# Substitutions in a minibinder against the PP7 capsid protein

An arginine projects from the β-sheet of the capsid protein of Pseudomonas phage PP7, amid a surface of basic, acidic and small polar side chains bordered by loops. A 91-residue minibinder was modelled with its second and third helices lying across this surface. All structures and changes in binding described here were predicted by computation, and none was measured.

Target sequence: SKTIVLSVGEATRTLTEIQSTADRQIFEEKVGPLVGRLRLTASLRQNGAKTAYRVNLKLDQADVVDCSTSVCGELPKVRYTQVWSHDVTIVANSTEASRKSLYDLTKSLVATSQVEDLVVNLVPLG

Starting binder sequence: SRLRRRFKRELRKLRRVARKAKRVAEKNSDKVSARAFYSYLEATIMANAYSMALAYNNPSSLPDYDIEFIIYDVKDLIEDLEEFIKEYDNN

Here is the predicted structure of the unmutated complex.
Amino acid sequence: SKTIVLSVGEATRTLTEIQSTADRQIFEEKVGPLVGRLRLTASLRQNGAKTAYRVNLKLDQADVVDCSTSVCGELPKVRYTQVWSHDVTIVANSTEASRKSLYDLTKSLVATSQVEDLVVNLVPLG
Amino acid sequence: SRLRRRFKRELRKLRRVARKAKRVAEKNSDKVSARAFYSYLEATIMANAYSMALAYNNPSSLPDYDIEFIIYDVKDLIEDLEEFIKEYDNN
Repeated sequence: SKTIVLSVGEATRTLTEIQSTADRQIFEEKVGPLVGRLRLTASLRQNGAKTAYRVNLKLDQADVVDCSTSVCGELPKVRYTQVWSHDVTIVANSTEASRKSLYDLTKSLVATSQVEDLVVNLVPLG
Repeated sequence: SRLRRRFKRELRKLRRVARKAKRVAEKNSDKVSARAFYSYLEATIMANAYSMALAYNNPSSLPDYDIEFIIYDVKDLIEDLEEFIKEYDNN
């Protein structure tokens, strides 16, 4: 089956495809408690006039309180779920080189300490 | 326009299905999987809410393909909510 492996430091987390349609795929971790599993939704769609494509990637993660050995009861609780969504709108007659350029710029952008500060520390770009 | 009418129709359906999904989630609050799946659905709706509001209130300010793609997003949310209802509605 199709998988996507995410590496953070030396740890890895593996997402396995659990659903696929013509324009949408869903990947989910198969290990760990259900409420804490990473889920990735990916889509590639074209508009009716065939002038544009939209690519969407959504990675979501629930923050779970482990209640199995604590005062909050017998069942795990979800405190919140966070979703990181990427939307890319692509003009249908764009070149492969221009799409690659946008991809490379986006990788560089996300890797900056400024974007990390924005998302992690909730501090405006500086 | 036809895209604005389609968007309004799908938004009304989303609101209706979301209300039912909320009731189903409340009935199944003892199930960890139901809470997790519904929490994901709520977060996803919230993440898309700004784009939906722009399309609803200012459709002429967006290219037609943006509105059409937002319609697809709304339809995906509806499908996911309907799957949640199907899985957990016991009536």

Each step made one or two substitutions in the working design, meaning the best binder up to that point, and was compared with it.

## Helices 2 and 3 across the sheet

Step 1 combined A43F and D76Q. Binder A43 had rested on target T81, while binder D76 had formed salt bridges with target R24 and R45. For this variant, the interface was predicted to bind worse. No reliable pose emerged, so crowding of T81 by the phenyl ring was only a possible explanation. Neither substitution was kept.

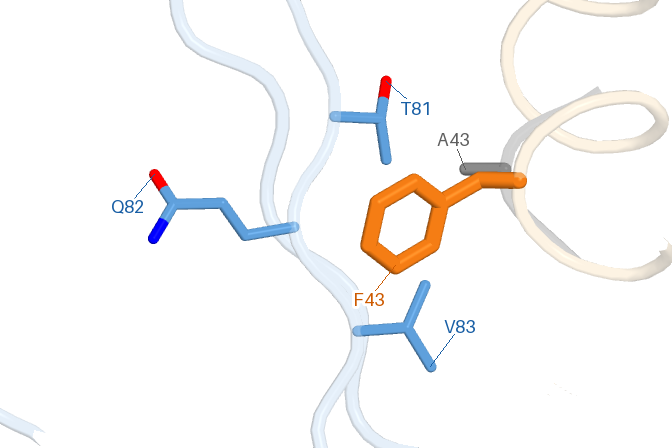
A43F is shown with target T81, Q82 and V83, with the old side chain gray, the new one orange and target residues blue. Dashes in these pictures mark polar contacts in a single prediction; the discussion ignores those that don't recur across predictions.

Step 2 paired S39H with F69N. Binder S39 had hydrogen-bonded to target T81, and binder F69 had lain against target R45, Q46, N47, A52, Y53 and R54. The computed consequence was weaker binding, and the pair was dropped. The binder could not be placed with confidence; losing either the broad aromatic contact or the serine hydroxyl might have been responsible.

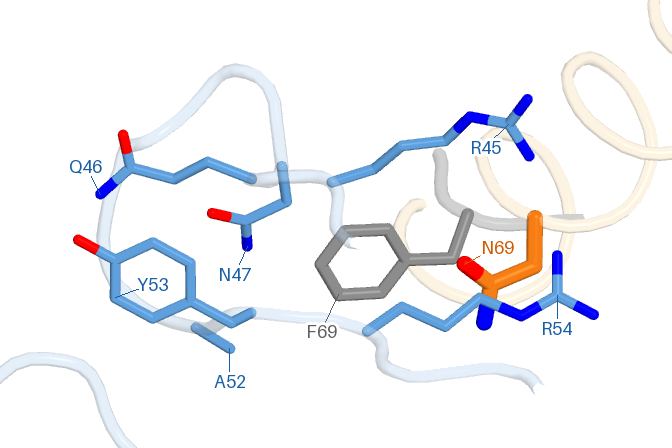
F69N is shown with target R45, Q46, N47, A52, Y53 and R54.

Step 3 made F69Q and D76Q, replacing the ring on that same patch and the carboxylate beside target R24 and R45. The variant's affinity was estimated to be lower than that of the working design, which stayed unchanged. Its pose was uncertain, but a flexible amide would plausibly cover the patch less well than phenylalanine.

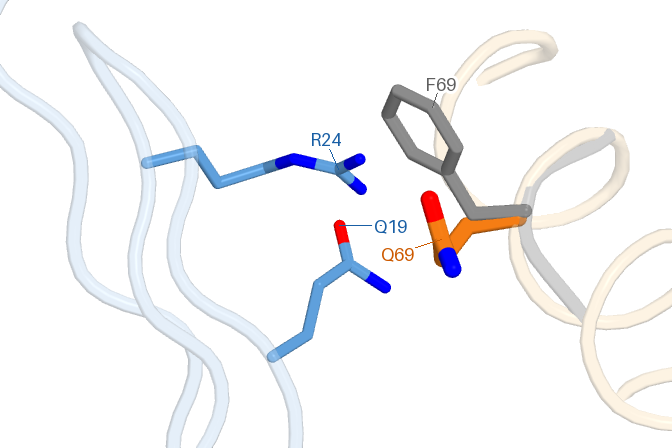
F69Q is shown with target Q19 and R24, with the old binder superimposed on the new pose.

## The loop edge, helix 1 and the aspartates of helix 3

Step 4 examined V32I, at a helix 2 valine that had touched target V35 and L75. The prediction was reduced binding, so valine stayed. No dependable contacts were available to explain this, although the loops may have had little room for an added carbon.

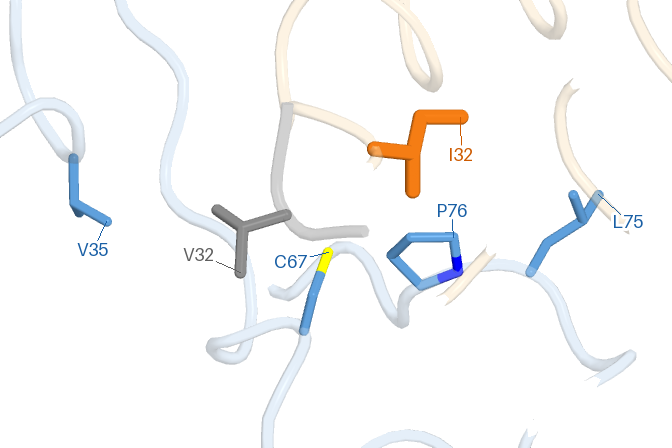
V32I is shown with target V35, C67, L75 and P76.

Step 5 made D76Q alone, removing the charge that had paired with target R24 and R45. The interface was predicted to bind about as before, and aspartate was retained. Binder Q76 still leaned on target R24 without the salt bridges, and among other shifts, binder E68 and Y72 gained hydrogen bonds to target N47 and D23, respectively. The charge thus appeared dispensable, which pointed to A43F and F69Q as the likelier liabilities in steps 1 and 3.

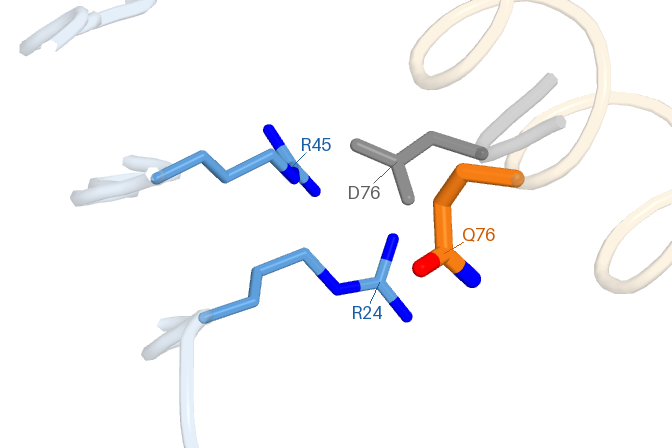
D76Q is shown with target R24 and R45.

Step 6 introduced E10L and A18L in helix 1, where neither original residue had steadily touched the target. Computed binding held roughly level, and the pair was not adopted. The leucines made no steady contact either. Some helix 2 contacts shifted, including loss of the hydrogen bond from binder S39 to target T81, but hydrophobic bulk away from the interface seemed to offer nothing.

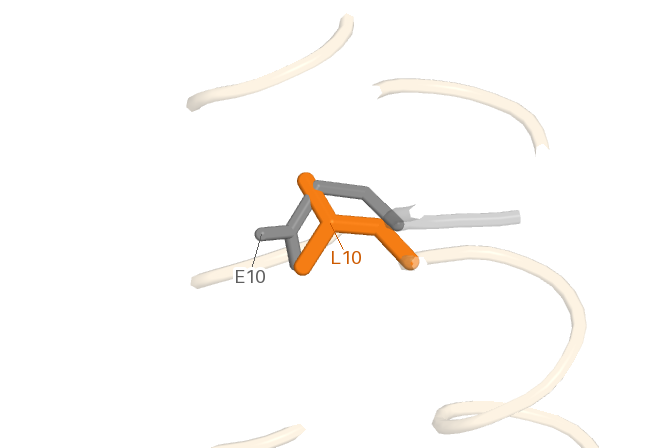
E10L is shown with no target residue near enough to be drawn.

Step 7 made D73Q, at a helix 3 aspartate that had formed a salt bridge with target R54. Affinity was estimated to fall below that of the working design, and the substitution was rejected. No trustworthy pose was obtained. Since the same exchange was tolerated at binder position 76, the pairing with target R54 was probably the more important one.

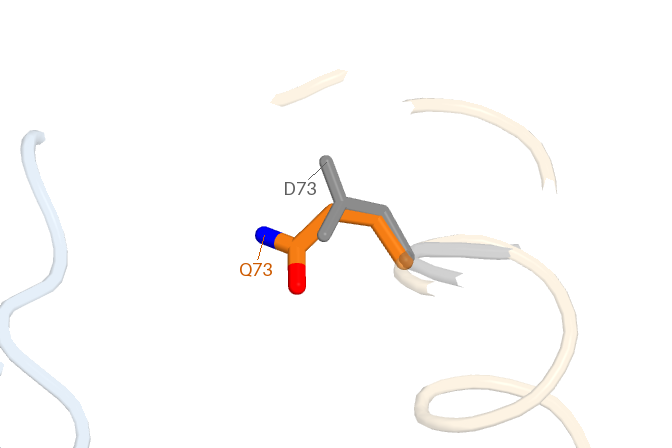
D73Q is shown with the old binder superimposed on the new pose and no target residue near enough to be drawn.

## Helix 2 and the strand bearing target K58 and D60

Step 8 examined A36V with N48R. Binder A36 had sat against target V35, and binder N48 had only grazed target K58. The prediction was enhanced binding, and both were carried forward. Binder R48 hydrogen-bonded to target N56 and S85, binder V36 lightly brushed target V78, and binder T44 gained a hydrogen bond to target K58. The reach of arginine, the bulk of valine or both may have helped.

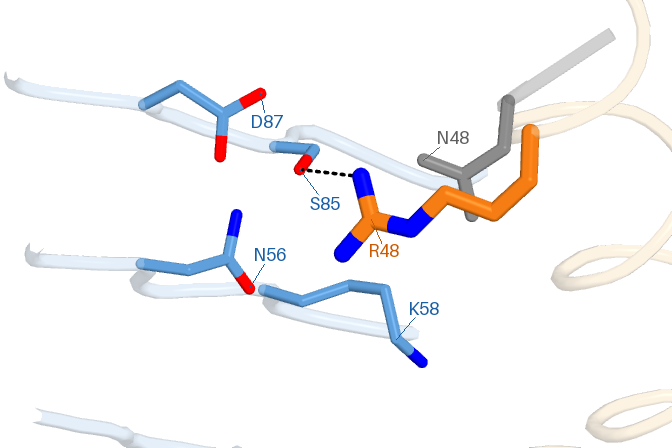
N48R is shown with target N56, K58, S85 and D87.

Step 9 made Y40R. The tyrosine had lain against target R39, D60 and T81 and hydrogen-bonded to the backbone of target R37. For this variant, the interface was predicted to bind better, and it became the working design. Binder R40 kept the backbone bond and formed salt bridges with target E28 and D60. Binder R48 traded its bond to target S85 for a salt bridge with target D87. The new charge pairs apparently outweighed the closeness of binder R40 and R48 to target R39 and R54, respectively.

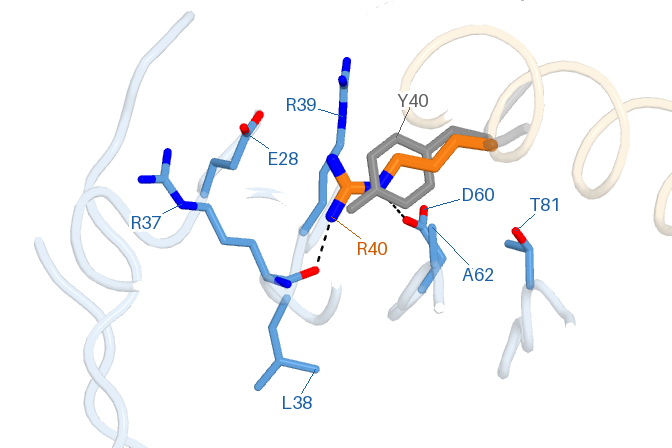
Y40R is shown with target residues including E28, R37, R39, D60 and T81.

Step 10 combined S33E and T44N. Binder S33 had scarcely reached target L34, and binder T44 had hydrogen-bonded to target K58. Computed binding improved slightly, and both were kept. Binder E33 settled against target L34, and binder N44 hydrogen-bonded to target K58 and D60, as suits an amide that can both accept and donate. The links from binder R40 to target E28 and from binder R48 to target N56 were lost, perhaps limiting the pair's benefit.

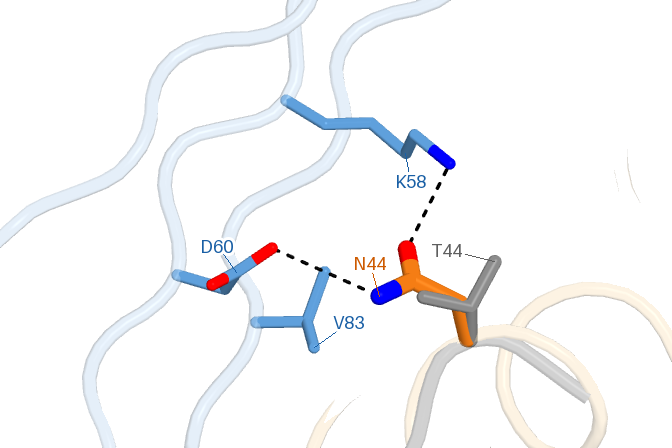
T44N is shown with target K58, D60 and V83.

## The sheet around target R45 and S85

Step 11 made Y72W, at a helix 3 tyrosine that had rested on target R45. Affinity was estimated to be close to that of the working design, so tyrosine remained. Tryptophan lay on the same arginine, while helix 2 gained some loop contacts and lost others. The larger ring found no new partner, which may explain the lack of benefit.

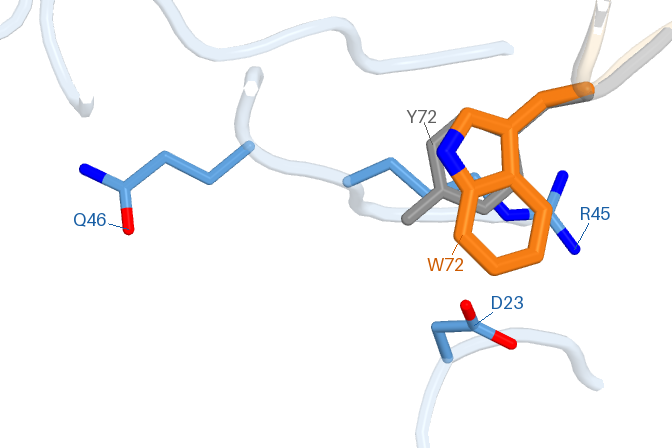
Y72W is shown with target D23, R45 and Q46.

Step 12 examined A47E, at a helix 2 alanine with no persistent target contact. The prediction was stronger binding, and the substitution joined the working design. Binder E47 lay against target V83 and S85 and hydrogen-bonded to the serine. The longer side chain probably spanned a gap that alanine had left open, supplying both packing and a polar tip.

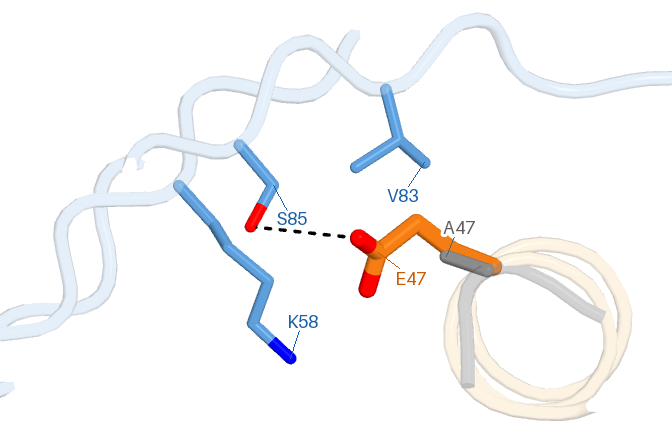
A47E is shown with target K58, V83 and S85.

## The nonpolar patch near target V35 and the wider sheet

Step 13 restored two starting residues through V36A and N44T. Binder V36 had by then been nestled against target V35 and A62, and binder N44 had bonded to target K58 and D60. The interface was predicted to bind worse, and the reversions were discarded. Binder A36 only skimmed target A62, V64 and V78, and binder T44 touched target K58 without hydrogen bonding, although binder V32 gained contacts nearby. Looser packing, lost hydrogen bonds or both could account for the decline.

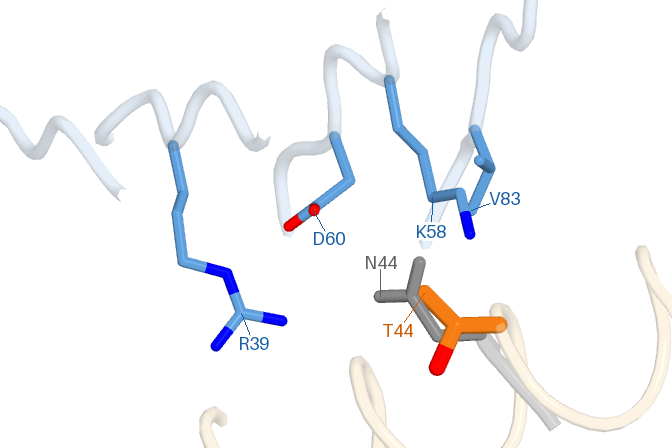
N44T is shown with target R39, K58, D60 and V83.

Step 14 made Y72D, removing the ring that had covered target R45. Computed binding worsened, and tyrosine was again retained. Binder D72 touched the arginine but formed no salt bridge, while binder R40 regained its pairing with target E28. Given the tolerance of tryptophan, this position seemed to prefer a broad ring to a short acid, which nearby target D23 might also repel.

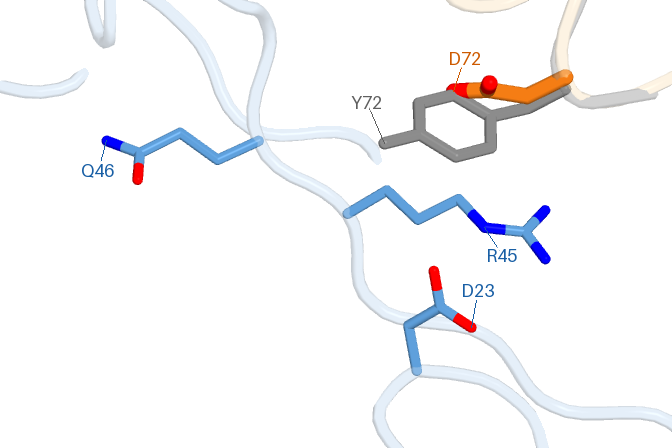
Y72D is shown with target D23, R45 and Q46.

Step 15 made V36T, at the valine contacting target V35 and A62. Estimated affinity stayed near that of the working design, and valine was kept. Binder T36 met target V64 instead, binder V32 gained contact with target L34 and V64, and binder R35 with target P76. Threonine shares the branched shape of valine, which may have mattered more here than a wholly nonpolar surface.

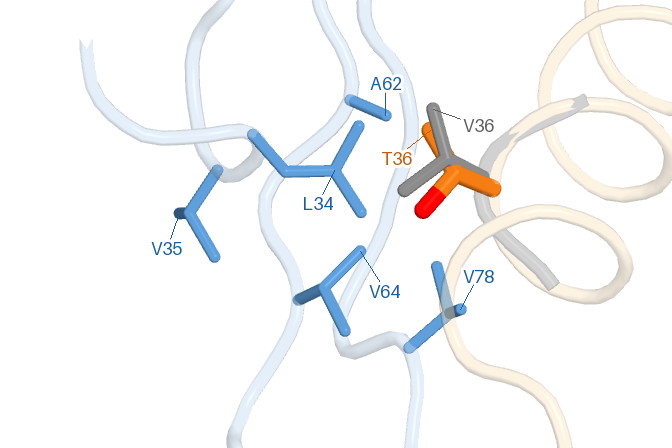
V36T is shown with target L34, V35, A62, V64 and V78.

## The interface as a whole

The best design overall was that of step 12, carrying S33E, A36V, Y40R, T44N, A47E and N48R, all in helix 2. It was predicted to bind far better than the starting design, and its interface was modelled with moderate confidence.

Final binder sequence: SRLRRRFKRELRKLRRVARKAKRVAEKNSDKVEARVFYSRLEANIMERAYSMALAYNNPSSLPDYDIEFIIYDVKDLIEDLEEFIKEYDNN

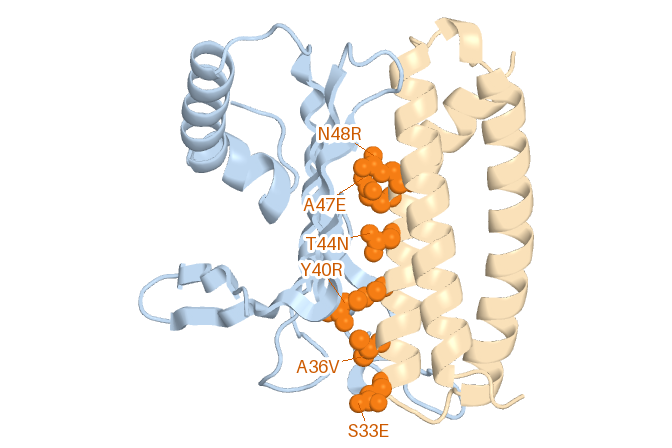
The final complex is shown with the target pale blue, the binder pale orange and the side chains that differ from the start as orange spheres.

On helix 2, the predictions favored polar side chains able to reach specific partners on the sheet. The clearest cases were arginine at binder position 40, facing target D60 and the R37 backbone, and glutamate at 47, facing target V83 and S85. Asparagine at 44 beside target K58 and D60, arginine at 48 near target D87, and glutamate at 33 on target L34 were supported only as members of pairs. The same held for valine at 36, where threonine served about equally well.

On helix 3, the predictions favored phenylalanine at binder position 69 over the patch around target A52, aspartate at 73 against target R54, and an aromatic ring at 72 on target R45. The charge at 76 appeared optional. They argued against isoleucine at 32, aspartate at 72 and glutamine at 73 and, less directly because other substitutions accompanied them, against bulky residues at 39 or 43 beside target T81 and polar amides at 69.